A nanobody against a GYD domain-containing protein

The target was a GYD domain-containing protein from Chloroflexota.

Target sequence: MPKYVTLFNFTSQGITEVKTSPGRMKAAKEGIEALGGTMTEFLVTMGRYDGVVSYELPDDETAAMFLLKTGALGFVSTETMRAFDVDEFEGITDKI

Starting nanobody, numbered sequentially along the chain: EVQLVESGGGLVQPGGSLRLSCAASGRTFGLDLMGWYRQAPGKGRELVAGIVTDVGITGYADSVKGRFTISRDNAKNTLYLQMNSLRPEDTAVYYCAFRKFVGMFPPPDEDEYWGQGTLVTVSS

In silico complex, binder last:
């Protein structure tokens, strides 16, 4: 199952509601699971980004839809990377 | 306004099966995440299974994969949970919920509707 890492920042709108973030983090796990995926990690961070989410979804189209719905609300802006763990990456390097 | 009524809970032996039903009344337009949740004593409520209806995707918590099946009957406006190979750890109050699916950070005041719950007890 494809893996993704999403970095996010609260927008100006999102930060006004930051006290709701723990509940939203739990709802993110449920949303990912409802799409047949798994959430591995959800961390709030300090610095350039406000947080990071690591997760799996069935395919890139499902991930794209999920991220577009996420962004359309205007609560966060996101940067998302398709990710590979060490074992998956070994499989890729075996082919070069 | 949507009202949800769960049924089908009860006492069952380990390895047994139950089928939960959630009858919805009222308008459900825009509520595209239909799910079953459970709450065991002393624990928080957790997703068990869900359907995102617009895309037709179903998903399951890891603890129930391969044992539980979510389905719906649009004509009857009813959500089902078939629970097979039940374990004592599945003992909980089971709730259905109809919610709007809005991605990673749902708004705090989104429309969501919950049933009153049905108790499932798995005991030898």
């Amino acid at each position: 199952m494809p893996k993704y890492v999403t970095l996010f920042n609260f927008t100006s709108q999102g930060i006004t509601e930051v006290k709701t973030s723990p509940g939203r983090m739990k709802a993110a796990k449920e949303g990912i699971e409802a799409l047949g995926g798994t959430m591995t990690e959800f961390l709030v961070t300090m610095g350039r980004y406000d947080g990071v989410v690591s997760y799996e979804l069935p395919d890139d189209e499902t991930a794209a839809m999920f991220l577009l719905k996420t962004g359309a609300l205007g609560f966060v802006s996101t940067e998302t990377m398709r990710a590979f763990d060490v074992d998956e990456f070994e499989g890729i390097t075996d082919k070069i | 306004e949507v009202q949800l009524v769960e049924s089908g809970g009860g006492l069952v032996q380990p390895g047994g099966s139950l089928r939960l039903s959630c009858a919805a009344s009222g308008r459900t337009f825009g509520l595209d995440l239909m799910g079953w949740y459970r709450q065991a004593p002393g624990k928080g409520r957790e997703l068990v299974a869900g359907i995102v209806t617009d895309v037709g995707i179903t998903g399951y918590a890891d603890s129930v994969k391969g044992r539980f099946t979510i389905s719906r009957d649009n004509a009857k406006n009813t959500l089902y949970l078939q629970m097979n190979s039940l374990r004592p750890e599945d003992t909980a109050v089971y709730y259905c919920a109809f919610r709007k699916f809005v991605g990673m950070f749902p708004p705090p005041d989104e429309d969501e509707y919950w049933g009153q719950g049905t108790l499932v007890t798995v005991s030898s």

All structures and changes in binding described here were computed predictions, not measurements.

In round 1, introducing Leu33→Tyr, Val55→Phe and Phe101→Tyr into the binder lowered the predicted affinity. Phe101, in CDR3, had rested against the target's helical residues Gly31, Leu35, Phe66 and Lys69, whereas the tyrosine lay against target Leu73. Binder Tyr33 pressed on target Ala34, and binder Phe55 stayed on target Met65. The displaced ring may have been costly, but no mutation was isolated. The starting sequence remained the working design.

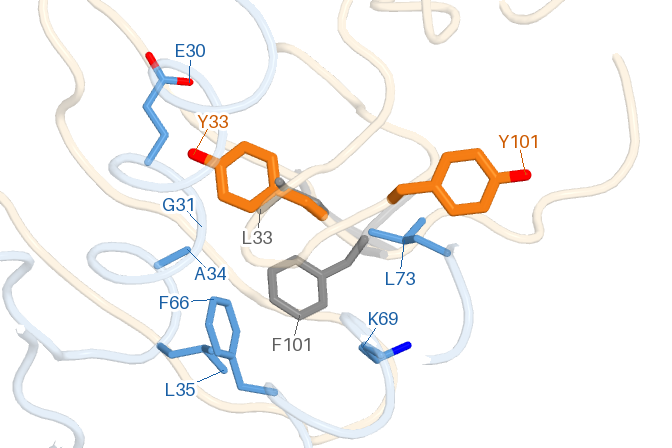
Phe101→Tyr and Leu33→Tyr, with old side chains gray, new ones orange, and target residues including Ala34, Leu35 and Leu73 blue. Each close-up shows one of several predicted models, with close polar atoms joined by dashes; the description keeps to bonds found in a majority of the models.

The round 2 variant, with Gly59→Tyr, Gly103→Leu and Phe105→Trp, was predicted to form a much weaker complex and was discarded. Binder Gly59 had shared a backbone hydrogen bond with target Ala34, binder Gly103 had grazed target Phe66, Lys69 and Thr70, and binder Phe105 had met target Phe8, Arg24, Phe42 and Val76. With all three enlarged, the binder could not be placed reliably, perhaps because of crowding.

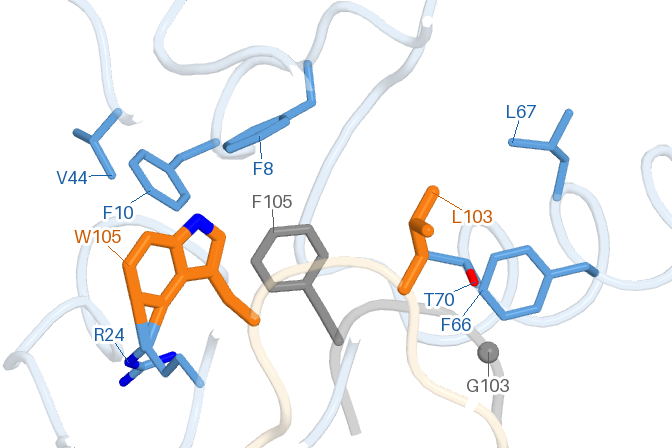
Phe105→Trp and Gly103→Leu near target Phe8, Arg24 and Phe66.

Carrying only Gly59→Ala, the round 3 binder was expected to be far weaker than the working design. One added methyl group, at the residue bonded to target Ala34, left no dependable binding mode. Glycine was retained; it probably allowed a close approach or backbone conformation that a side chain would hinder.

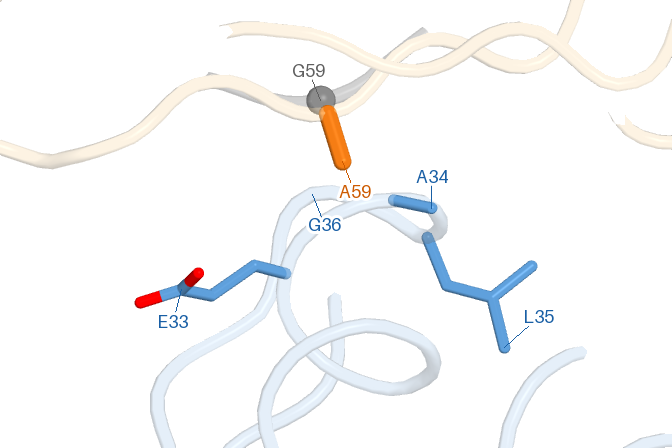
Gly59→Ala laid onto the earlier design's pose, beside target Glu33 to Gly36.

Introduced together in round 4, Val55→Thr, Gly59→Leu and Gly103→Leu severely compromised the computed affinity and were rejected. No reliable structure showed whether threonine kept the valine's contact with target Met65. Given round 3, losing binder Gly59 could have been sufficient.

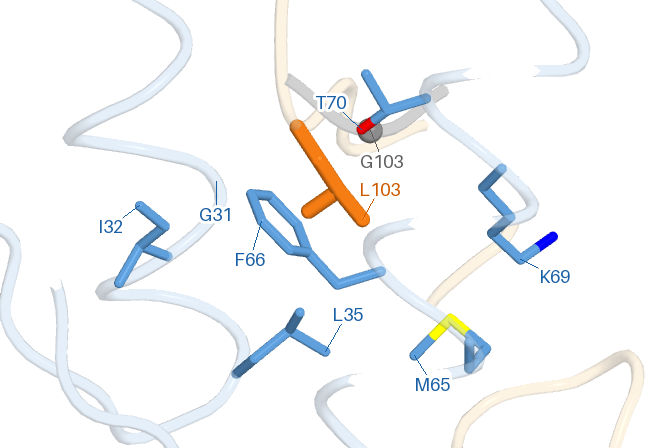
Gly103→Leu near target Phe66, Lys69 and Thr70.

In round 5, the modelled complex with Arg99→Phe, Met104→Leu and Glu110→Asp was less tight, so the working design stood. The binder lost its salt bridge from Arg99 to target Glu30. Leucine kept most of the methionine's contacts but missed target Tyr55, while neither acid at binder position 110 engaged the target consistently. Either lost contact could have mattered.

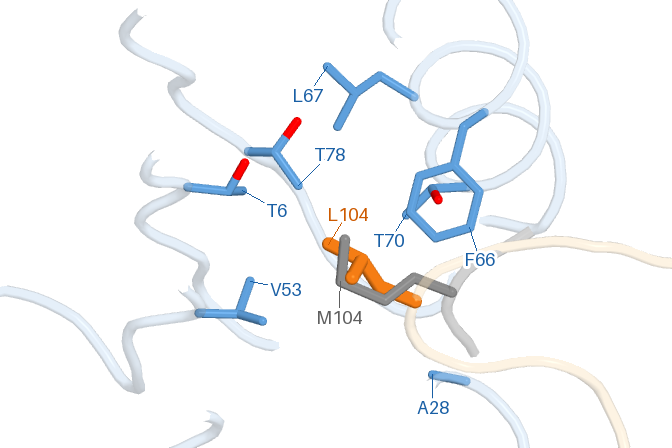
Met104→Leu near target Thr6, Val53, Phe66 and Thr70.

With Ile57→Lys, Thr58→Ser and Phe101→Tyr, the round 6 binder was predicted to be stronger and became the working design. In CDR2, Lys57 kept the isoleucine's contact with target Leu35, gave up target Thr62 and formed a salt bridge with target Asp59. Lysine plausibly suited this site by laying its hydrocarbon stem on the leucine and extending its charge to the acid. Binder Ser58, like the threonine, only skimmed the surface, and binder Tyr101 again shifted to target Leu73. The individual contributions were not separated.

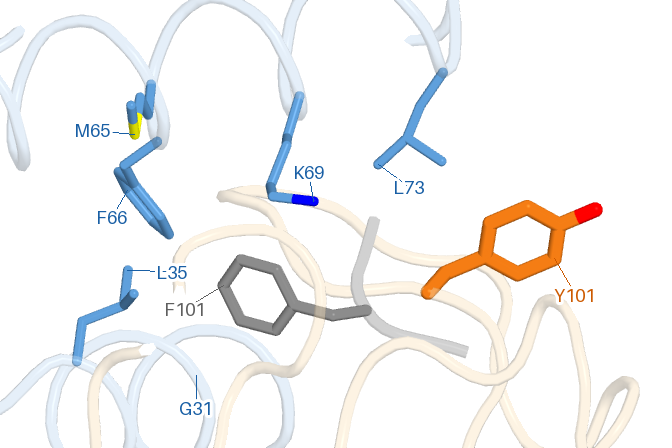
Phe101→Tyr near target Gly31, Leu35 and Leu73.

In round 7, Val52→Tyr, Gly103→Thr and Phe105→Gly gave a much lower predicted affinity and were dropped. Binder Val52 had fitted against target Ala34 and Leu35, and binder Phe105 against a patch including target Phe8, Phe10 and Phe42. Added bulk at the first two positions or removal of the ring could have been responsible, but no trustworthy arrangement emerged to distinguish them.

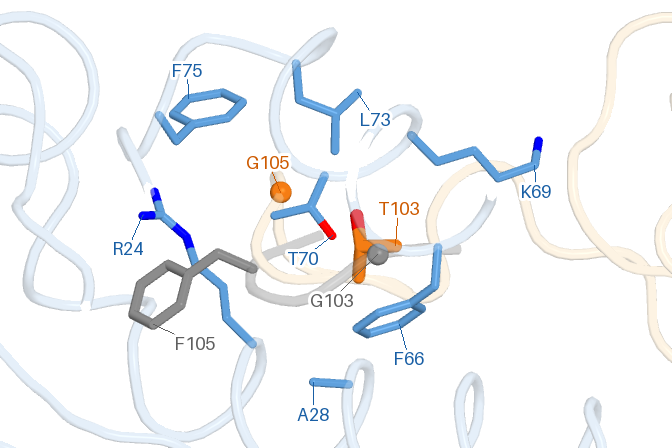
Phe105→Gly and Gly103→Thr near target Arg24, Phe66 and Thr70.

The complex with the Arg99→Leu variant of round 8 was computed to be far less tight, and arginine stayed. Leucine could not pair with target Glu30, and the binder's placement became uncertain. The round 5 variant had remained in place without that salt bridge, however, so its loss did not fully explain the result.

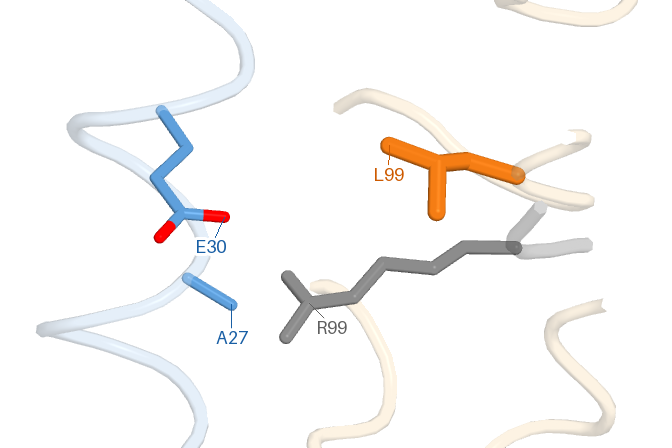
Arg99→Leu beside target Ala27 and Glu30.

Bearing Pro106→Lys, the round 9 binder was expected to be stronger, and the mutation joined the working design. Proline had leaned on target Ala27, whereas lysine only brushed target Ala27 and Phe75. Nearby, binder Met104 gained a backbone hydrogen bond with target Ala28, and binder Phe105 left target Phe42. Since the lysine formed no salt bridge, the benefit may have come from freeing the CDR3 backbone of proline's constraint.

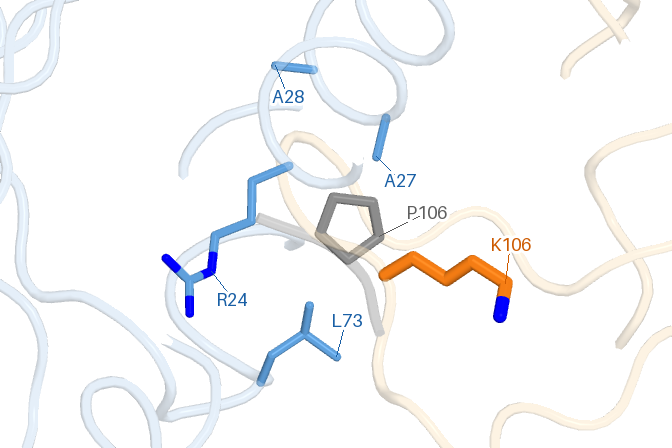
Pro106→Lys near target Arg24, Ala27 and Ala28.

Introducing Asp32→Asn, Ser58→Thr and Glu112→Ile in round 10 sharply reduced the modelled affinity, and none was kept. In the working design, Asp32 paired with target Lys69, Ser58 shared a backbone hydrogen bond with target Gly36, and Glu112 had no lasting contact. Neutralizing the aspartate was a plausible cause, but the variant yielded no credible structure to confirm it.

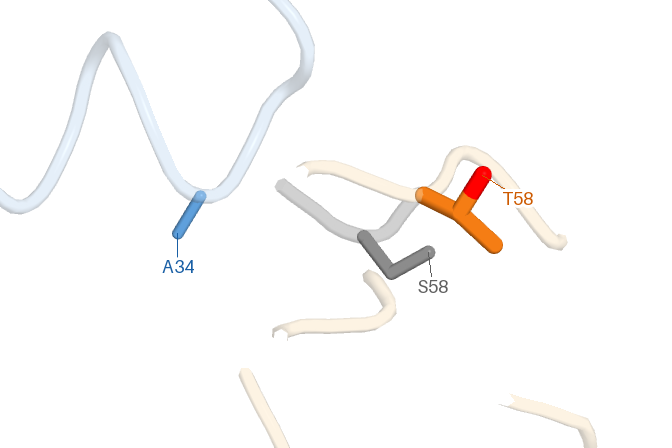
Ser58→Thr beside target Ala34.

In round 11, the Tyr101→Gly variant was predicted to hold the target far less tightly and was set aside. By this stage the working design's Tyr101 lay among target Gly31, Leu35, Met65 and Lys69, hydrogen bonded to the backbone of Gly31. Glycine kept only a glancing contact with that lysine. New contacts from binder Leu31 and Leu33 apparently could not offset the missing ring and the packing lost elsewhere.

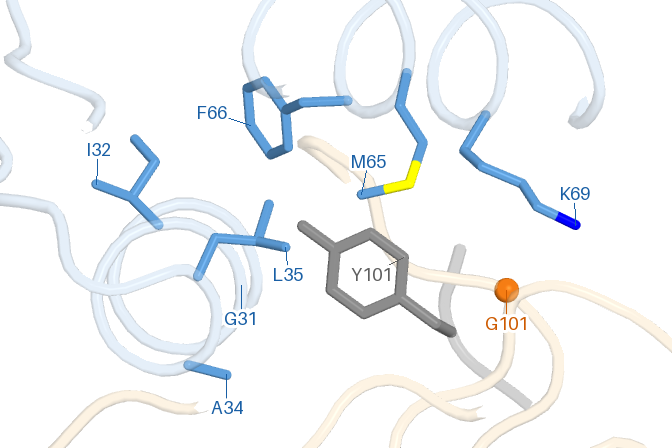
Tyr101→Gly near target Gly31, Leu35, Met65 and Lys69.

Carrying Tyr101→Val, the round 12 binder was expected to be weaker, so tyrosine remained. Valine met target Leu73 instead of the tyrosine's partners, and binder Phe105 regained target Phe42. The penalty was milder than for glycine, consistent with valine supplying some nonpolar surface while lacking the reach to span the two target helices.

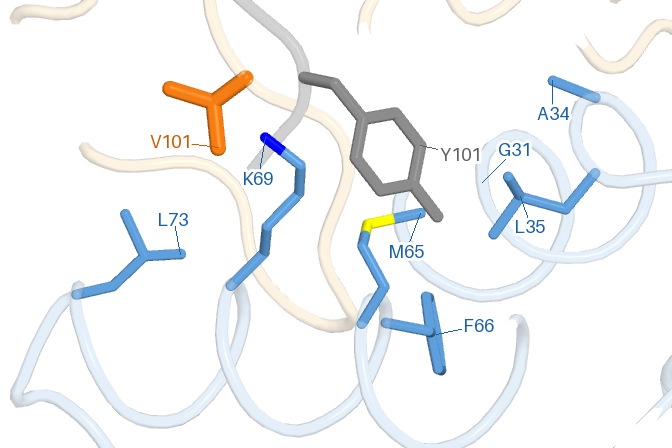
Tyr101→Val near target Gly31, Leu35 and Leu73.

In round 13, Met104→Phe and Phe105→Leu improved the computed affinity, and both entered the working design. Binder Phe104 exchanged target Thr6 and Val53 for Phe8 and Thr78, also on strands, while keeping contact with target Phe66 and the backbone hydrogen bonds to target Ala28 and Thr70. An aromatic ring seemed well matched to this phenylalanine-lined site. Binder Leu105 kept target Val76 and traded target Arg24 for Phe75. Further packing appeared at binder Asp54, Lys57 and Tyr101, although binder Pro107 left target Phe75.

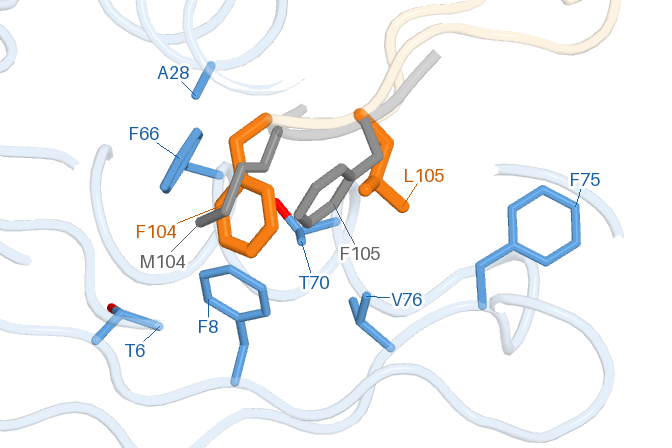
Met104→Phe and Phe105→Leu near target Phe8, Phe66, Phe75 and Val76.

The round 14 complex, with Ser58→Thr and Tyr101→Phe, was predicted to be much looser, and both reversions were rejected. Binder Phe101 covered much the same surface as tyrosine but lost the hydrogen bond to target Gly31, while binder position 58 remained marginal. This suggested a role for the tyrosine hydroxyl without isolating it. Binder Leu47 also lost its hydrogen bond to target Glu30, although binder Arg99 recovered a salt bridge there that the working design no longer made.

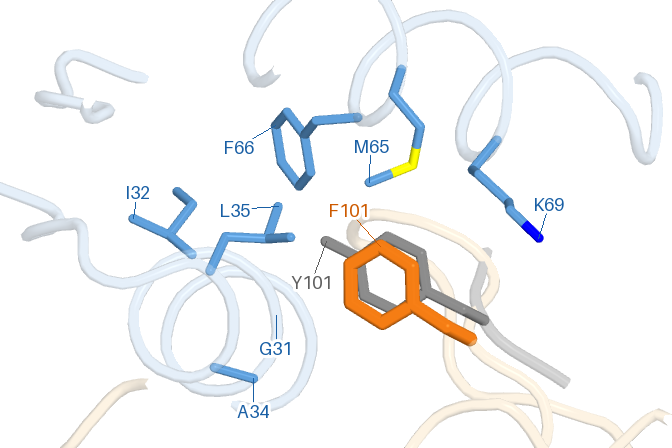
Tyr101→Phe near target Gly31, Leu35 and Phe66.

With Leu105→Phe alone, the round 15 binder was modelled as weaker, and leucine was kept. The ring added target Arg24, Thr70 and Leu73 to the leucine's partners, yet binder Asp54, Val55 and Lys57 each lost some packing. The larger residue may have improved its local fit at the expense of CDR2.

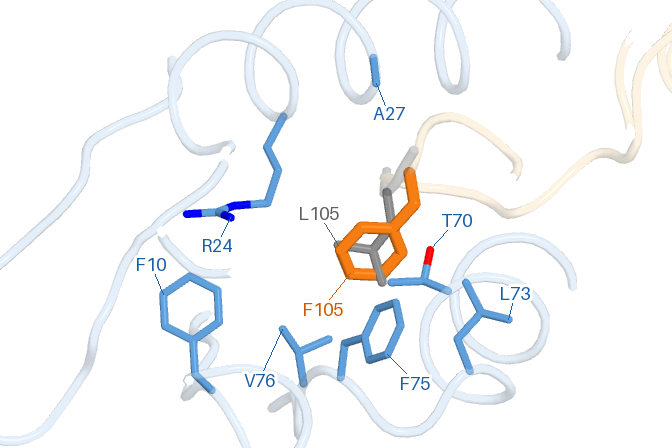
Leu105→Phe near target Arg24, Leu73, Phe75 and Val76.

Introduced in round 16, Leu33→Asp and Leu105→Tyr greatly diminished the predicted affinity and were discarded. The aspartate lost the leucine's faint contact with target Ala34, and the tyrosine exchanged target Val76 for Arg24. The salt bridge from binder Asp32 to target Lys69 also disappeared. Either the new charge beside it or the bulkier ring could have unsettled the interface.

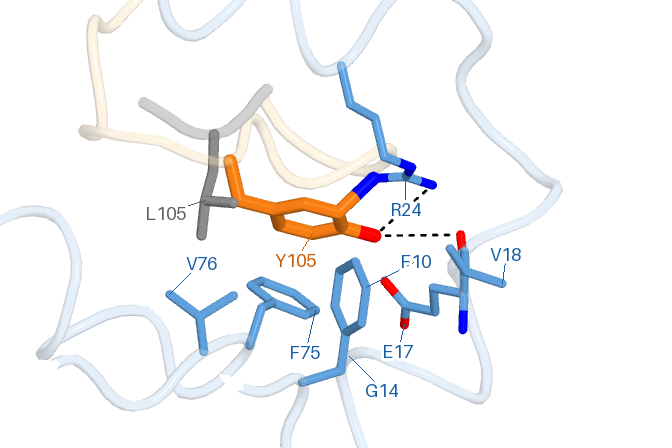
Leu105→Tyr near target Arg24, Phe75 and Val76.

In round 17, the complex with Lys57→Thr, Tyr101→Asn and Phe104→Val was computed to be far weaker, leaving the working design unchanged. These mutations removed the charge that paired with target Asp59 and both rings that met target Phe66. The binder found no well-defined position, and the loss could not be apportioned.

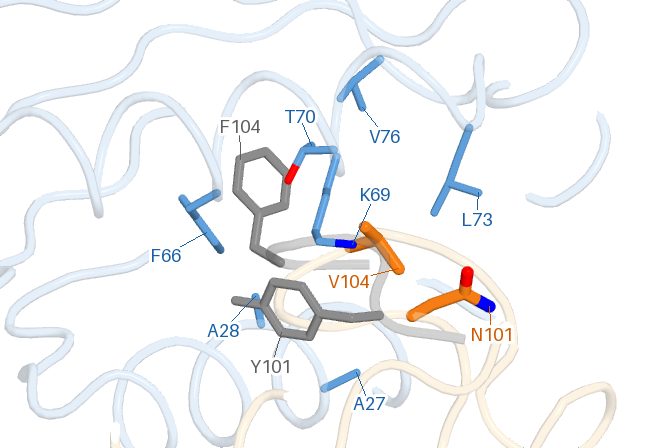
Phe104→Val and Tyr101→Asn near target Ala28, Phe66 and Lys69.

Carrying Asp54→Glu and Leu105→Arg, the round 18 binder was expected to be much weaker and was not adopted. Glutamate preserved the salt bridge to target Lys69 but not the packing against it. Arginine kept target Phe75 and lost Val76, while binder Val55, Tyr101 and Val102 also lost nonpolar contacts. A long, charged side chain probably suited this hydrophobic patch poorly, though the longer acid may have contributed.

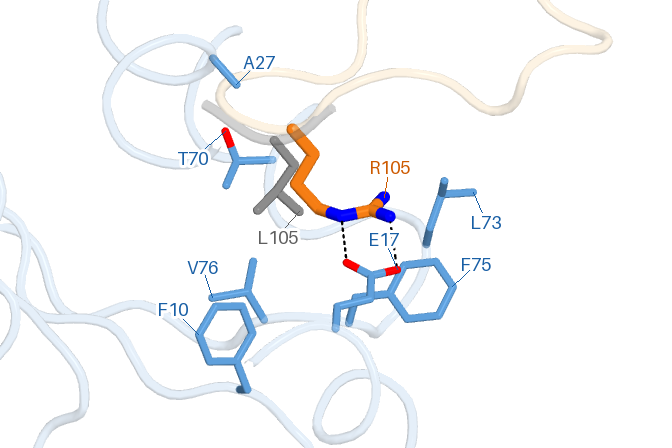
Leu105→Arg near target Leu73, Phe75 and Val76.

The best design was that of round 13, predicted to bind far better than the start. It carried Ile57→Lys, Thr58→Ser, Phe101→Tyr, Met104→Phe, Phe105→Leu and Pro106→Lys.

Final sequence: EVQLVESGGGLVQPGGSLRLSCAASGRTFGLDLMGWYRQAPGKGRELVAGIVTDVGKSGYADSVKGRFTISRDNAKNTLYLQMNSLRPEDTAVYYCAFRKYVGFLKPPDEDEYWGQGTLVTVSS

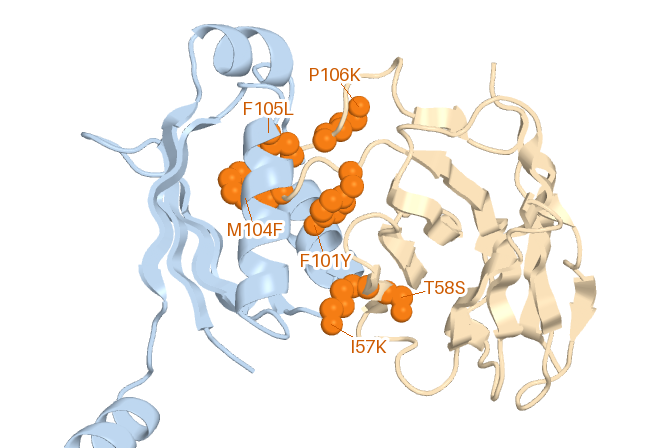
The final complex, with the target pale blue, the binder pale orange and the side chains that differ from the start as orange spheres.

Against this target, the predictions favored a CDR3 that combined nonpolar packing with hydrogen bonds involving the backbone. Binder Tyr101 spanned the helices and bonded to target Gly31, and binder Phe104 lay among target Phe8, Phe66 and Thr70, although both arrived alongside other mutations. Next to that phenylalanine, leucine was preferred at binder position 105, and lysine had earlier outperformed proline at 106. In CDR1 and CDR2, the favored design set Asp32 and Asp54 against target Lys69, Lys57 against target Asp59, Val52 and Val55 against target Leu35, and Gly59 against the backbone of target Ala34.

Single mutations argued against adding a side chain at binder position 59, putting leucine at 99, shrinking 101 or restoring phenylalanine at 105. Enlarging binder Gly103 and placing tyrosine or arginine at 105 were disfavored too, but only in combinations. Overall, the predictions favored side chains that fitted their own sites while leaving the neighboring loops seated on the target.